Student: A lone tryptophan sits in a loop at this site on the target, a protein-L-isoD(D-D) O-methyltransferase from Bacillaceae.

The target sequence is: MSFLDCSLGLGSDSIVASFIVGESGSVTGIEARPELAYLVKTGLKEWDSGIEAINKAMDKIEVLQGYSLEFLEAKEDNSVDCVYFDPMFDESILESDGIRGLTHFAVYDGLSQELIEHAYRVARKRVVLKDHFRSSRFDDFGFEVYRRKTAKFHFGVIEKE

The starting minibinder is: LFPVFVLLVMALRNREEFIEYLMEMHRILTGTDDGEDEIESLVDEMEKIINSNPPLKKAVEKAVKEIEKAEQ

Predicted complex (target, then binder):
Amino acid sequence: MSFLDCSLGLGSDSIVASFIVGESGSVTGIEARPELAYLVKTGLKEWDSGIEAINKAMDKIEVLQGYSLEFLEAKEDNSVDCVYFDPMFDESILESDGIRGLTHFAVYDGLSQELIEHAYRVARKRVVLKDHFRSSRFDDFGFEVYRRKTAKFHFGVIEKE
Amino acid sequence: LFPVFVLLVMALRNREEFIEYLMEMHRILTGTDDGEDEIESLVDEMEKIINSNPPLKKAVEKAVKEIEKAEQ
């Protein structure tokens, strides 16, 4: 199982994915902000969590600095099992750099039709979106949502094939 | 903000919700509902780390409070 995290951020979701796919799987995370990409890459390789399973999961993650659209455009059709997005994290980071949190539930349109079309092309199995439970992005881009009890965030999936 | 710290915060905030998140991710990635024992064991280890380190526990609890405040 190959997993591509197009919005790596701090890397929490990629750690979970890396734990799940195990030693035979692969996880790559893309982060556009060069300072954050460097810090997270270094932390994933060097930090001792105190939990062996998490240390192994962290060590296995590959971090790429750059824009996910450019990476997806360069990738071949059906070359990655799962392509993953979490746009809410990127929106939070942008808001915290001295800008007031005026957009708590506002949609920052970090996803585009072009981005999702390339993600679908590159994906072998599915495209996955983690977003706020009220997000319009699930419907806007055709994700099927797996709604849960009181979770603040949902997963949406576009199954391929 | 360290990525493991974020996971610890999620686990302390609501164990059941965090396990559901991990199980859903597992289902999406593997197509199966197995792995619950491994996931529960991981969460148990995370709770053990938090509870064995009072300064860490305090930091995690503070972060949970700040997140709940921001969601209002």

How should I read the comparisons?

Tutor: Every structure and outcome here is a computed prediction rather than a measurement. Each round makes replacements in the binder and compares the result with the current lead.

Student: We begin with E40Q and E45Q in helix 3. E40 has no steady partner, and E45 rests on target I51. What happens?

Tutor: The design is more likely to bind, by the model, and becomes the current lead. Q45 keeps target I51, and Q40 stays free. Shedding negative charge may help, but neither replacement is isolated.

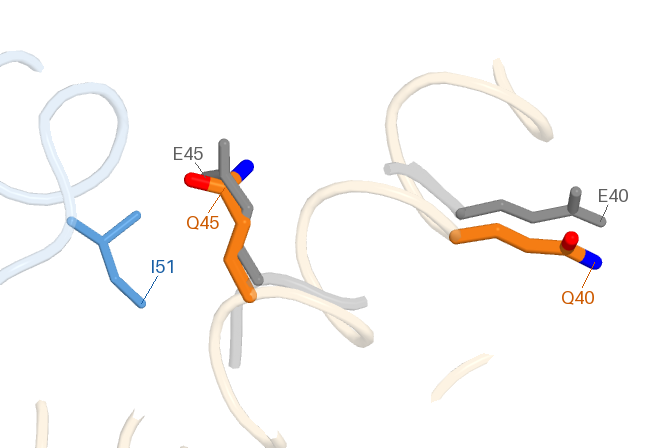
E45Q and E40Q are shown with old side chains gray, new ones orange and target I51 blue. These views use one predicted model apiece and draw its polar contacts as dashes; the description keeps to bonds found in a majority of the models.

Student: What about L42F and I49R in that helix? L42 touches target F19 and I54; I49 touches target G50 and I51.

Tutor: Binding is less likely, by the model. F42 adds target A53, and R49 hydrogen-bonds to the backbone of target S49. Their extra bulk may fit poorly.

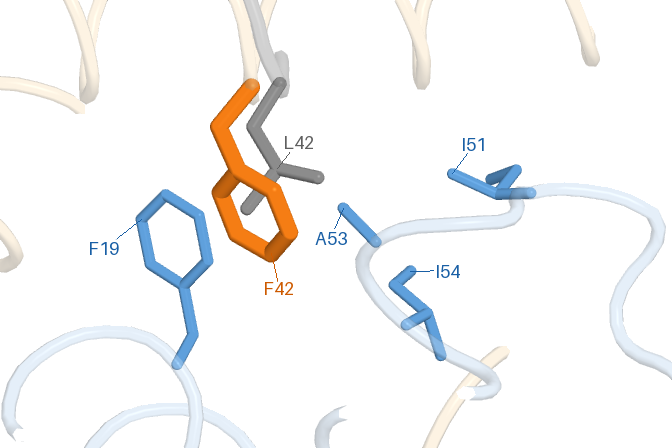
L42F appears with target F19, I51, A53 and I54.

Student: And F2L, V4L and E17R? Loop residue F2 lacks steady contacts, V4 in helix 1 meets target S49 and M58, and E17 in helix 2 grazes target T150.

Tutor: The model makes this far less likely to bind. L2 reaches target L10, L4 meets target W47, S49 and I54, and R17 brushes target K152. Like charges or crowding could be responsible.

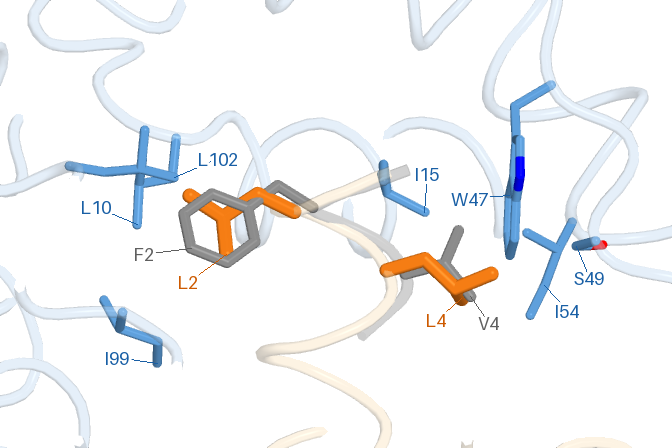
V4L and F2L appear with target L10, W47, S49 and I54.

Student: Next come V6M, I49V and A63R. V6 in helix 1 contacts target L10, S12, F89 and I93, I49 contacts target G50 and I51, and A63 in helix 4 is unengaged.

Tutor: Predicted binding becomes more likely, so all three carry forward. M6 only skims the target, V49 keeps its partners, and R63 lies against target I93 while hydrogen-bonding to the backbone of target S92. That bond may help, though the credit cannot be divided.

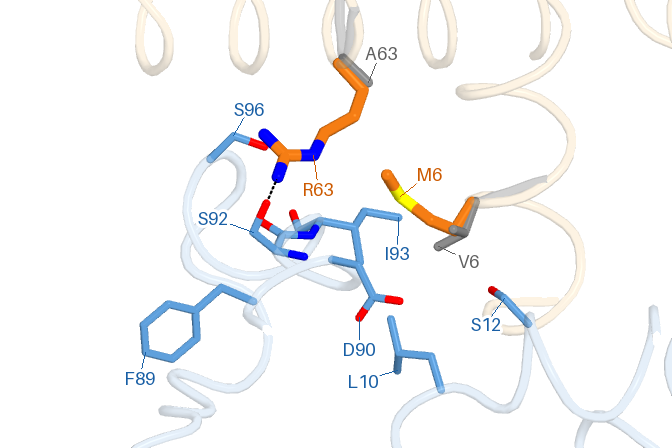
V6M and A63R appear with target S12, F89, S92 and I93.

Student: What does F2D do, given that F2 has no steady partner?

Tutor: It makes binding more likely, by the model, and joins the current lead. D2 touches and hydrogen-bonds to target W47, while binder P3 gains target G43, W47 and M58. Aspartate can accept a bond from the tryptophan's ring NH, plausibly anchoring the loop.

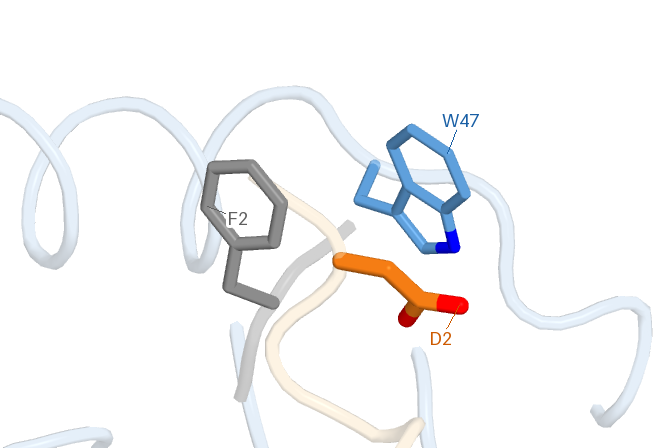
F2D appears with target W47.

Student: In helix 2, L29 nestles among target F3, A17, I20 and C82. How does L29Y fare?

Tutor: It is far less likely to bind, by the model. Tyrosine keeps those neighbours, but their largely nonpolar pocket probably suits neither its size nor its hydroxyl.

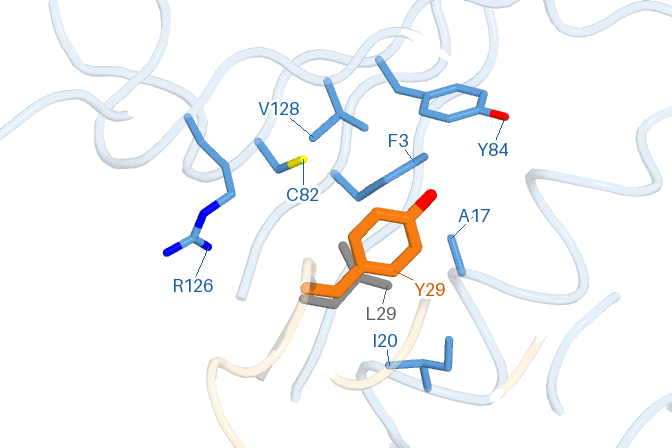
L29Y appears with target F3, A17, I20 and C82.

Student: E71 in helix 4 forms a salt bridge with target K152. What about E71I?

Tutor: The modelled chance of binding falls. I71 hardly reaches that lysine, suggesting the charge pair is useful.

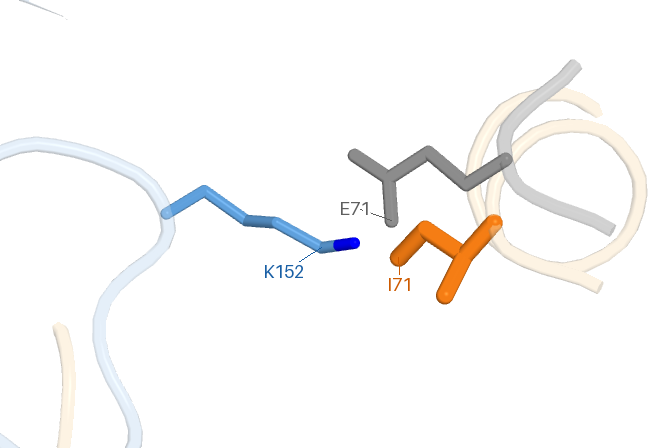
E71I appears with target K152.

Student: And L1I, where the terminal leucine leans on target L39?

Tutor: Binding is about as likely, by the model, and L1 stays. I1 keeps that contact and adds target I99 without evident benefit.

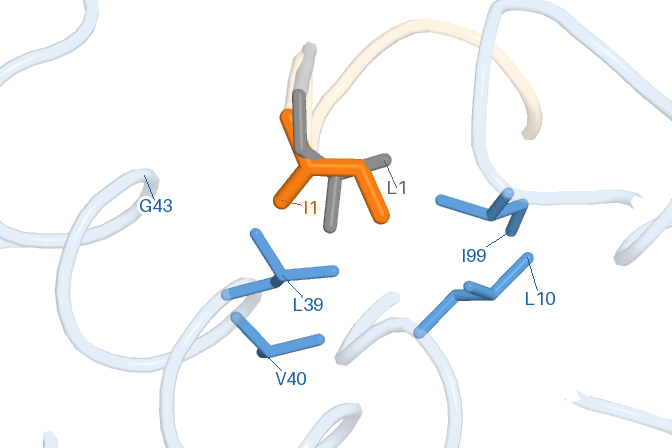
L1I appears with target L39 and I99.

Student: What if L42F comes alone, replacing the leucine against target F19 and I54?

Tutor: The prediction is that binding becomes far less likely. F42 adds target A53, but binder D2 loses its bond to target W47. The ring may shift how the whole binder sits.

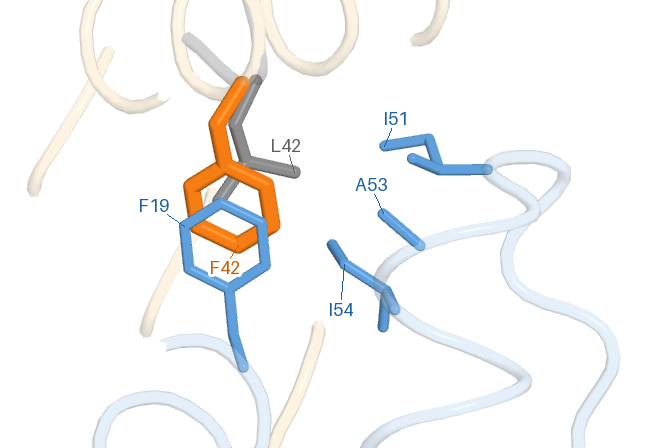
L42F appears beside target F19, A53 and I54.

Student: E38 in helix 3 only grazes target F19. Does E38Q matter?

Tutor: The computed likelihood of binding is essentially unchanged, so E38 remains. Q38 is just as peripheral, which may explain the indifference.

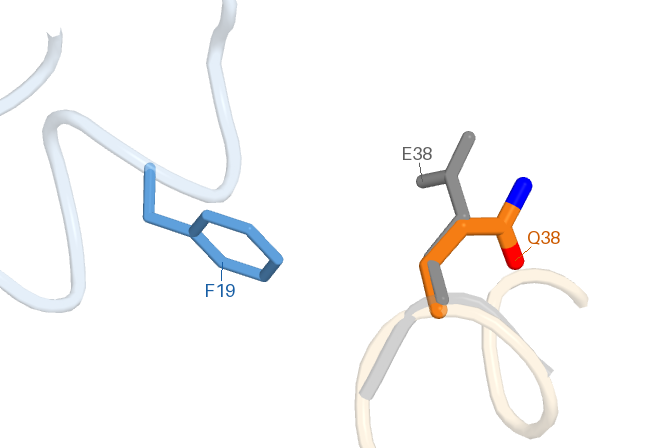
E38Q appears with target F19.

Student: Loop residue P3 sits against target G43, L44, W47 and M58. What follows from P3A?

Tutor: By the model, it is far less likely to bind. A3 moves to target L10, G11 and S12, and binder D2 leaves target W47. Proline's rigid ring probably holds the loop in place.

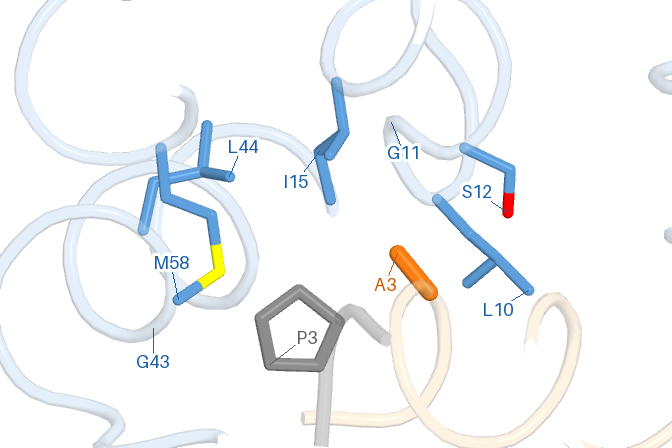
P3A appears with target L10, S12, G43, L44 and M58.

Student: Consider V4I, L7I and L22F. V4 meets target S49 and M58, L7 in helix 1 meets target S12, I15 and V16, and L22 in helix 2 shares that valine.

Tutor: That combination is less likely to bind, by the model. I4 shifts to target G43, L44 and W47, I7 loses target V16, and F22 adds target F19 and I20. Binder P3 loses target W47 and M58, so the new packing may displace better packing.

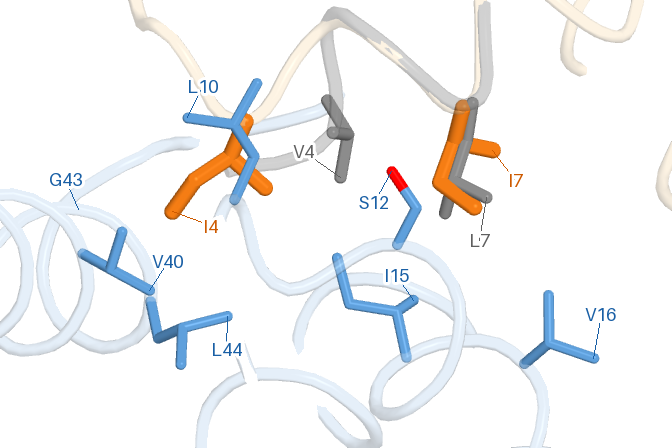
V4I and L7I appear with target I15, V16, G43 and L44, the old binder laid onto the new pose.

Student: How about L7D, E24Y and E71W? L7 covers target S12, I15 and V16. E24 in helix 2 touches target F155 and pairs with target R148, while E71 pairs with target K152.

Tutor: Modelled binding is far less likely. Both salt bridges go, though Y24 meets target Y146 and F155, and W71 still touches the lysine. D7 hydrogen-bonds to target S12 but abandons target I15 and V16. Any of these losses could matter.

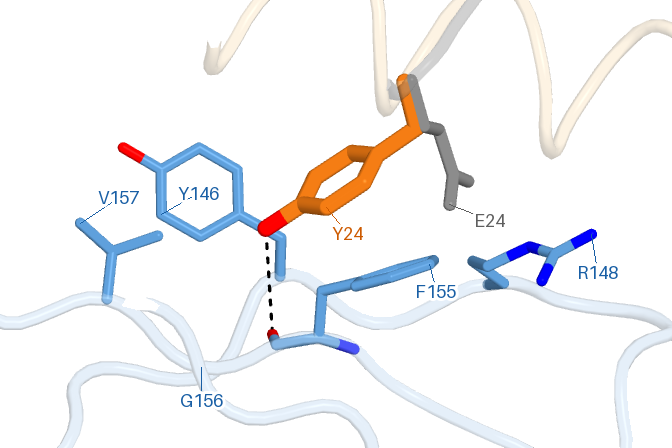
E24Y appears with target Y146, R148 and F155.

Student: And L7Y, R27K and E71D? L7 and E71 start with those same partners, and R27 in helix 2 brushes target Y146.

Tutor: This design is also far less likely to bind, by the model. Y7 hydrogen-bonds to target S12 and D13 but loses target I15, K27 has no steady contact, and D71 retains the salt bridge. Polar bonds may be a poor trade for leucine's fit, though the replacements are not separated.

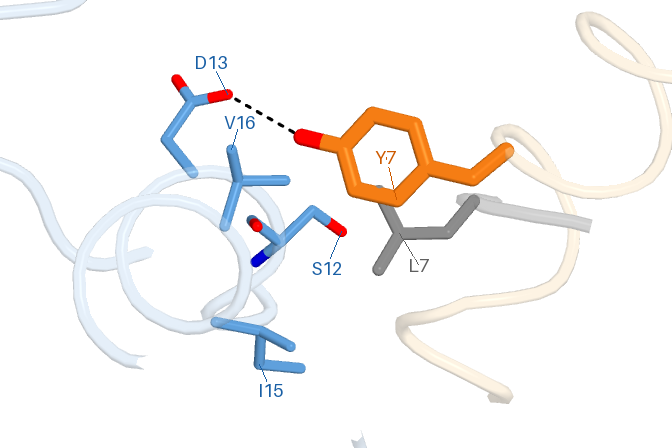
L7Y appears with target S12, D13, I15 and V16.

Student: Back at L1, against target L39, what does L1M do?

Tutor: The model finds binding about equally likely, and the current lead stands. M1 adds target L10; this end seems tolerant of similar nonpolar side chains.

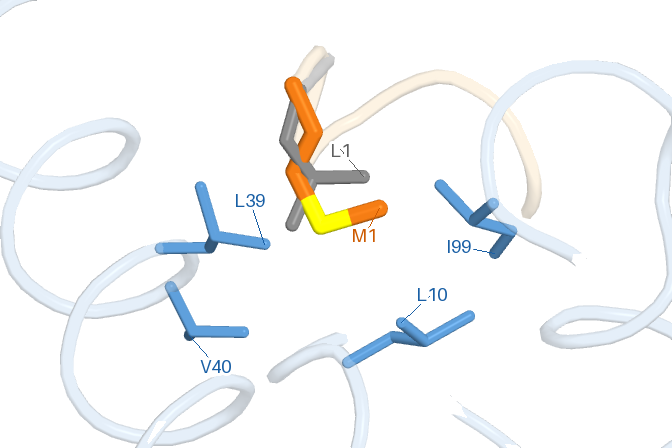
L1M appears with target L10 and L39.

Student: What about L7I with E17R? L7 rests on target S12, I15 and V16, and E17 skims target R148, T150 and A151.

Tutor: Together they make predicted binding far less likely. R17 hydrogen-bonds to the backbone of target T150, but I7 again loses target V16. Isoleucine's different branching may spoil the packing, or arginine may be unwelcome near a positively charged loop.

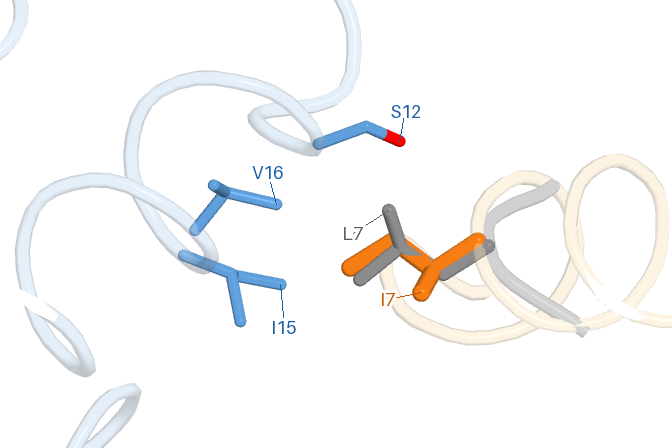
L7I appears with target S12, I15 and V16.

Student: And L42Y, at the leucine touching target F19 and I54?

Tutor: It is far less likely to bind, by the model. Y42 keeps both partners, yet binder P3 loses target G43, W47 and M58. As with phenylalanine, a ring here seems to unsettle the distant loop.

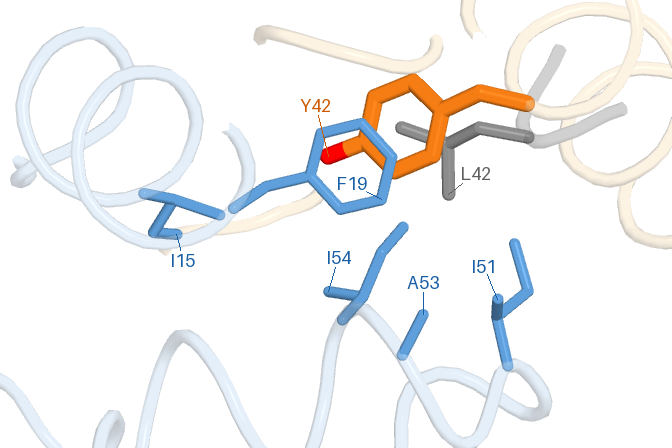
L42Y appears with target F19 and I54.

Student: Which design comes out best?

Tutor: The one carrying F2D, V6M, E40Q, E45Q, I49V and A63R. By the model, it is far more likely to bind than the start, and its interface is predicted with confidence.

Its sequence is: LDPVFMLLVMALRNREEFIEYLMEMHRILTGTDDGEDEIQSLVDQMEKVINSNPPLKKAVEKRVKEIEKAEQ

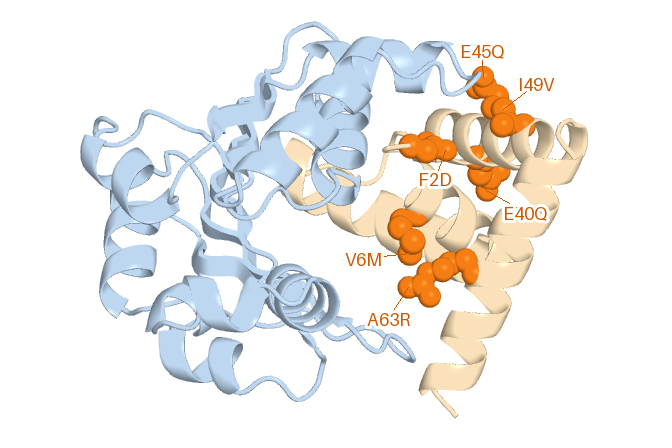
The final complex shows the target in pale blue and the binder in pale orange, with side chains changed from the start as orange spheres.

Student: So what does this target want from a binder?

Tutor: The predictions favor leucine at three binder positions: 29 in the pocket around target I20, 42 against target F19 and I54, and 7 against target I15 and V16, although position 7 is never changed alone. They also favor binder D2 and P3 beside target W47, and an acid at binder position 71 facing target K152. Binder E24 probably helps likewise at target R148. Binder Y21, M25 and I28 supply packing around target F155, but are never varied.

The predicted hazards are aromatic rings at binder positions 29 and 42, losing the proline, and breaking the charge pair at 71. An extra contact or hydrogen bond is not enough reason to disturb a snug nonpolar fit.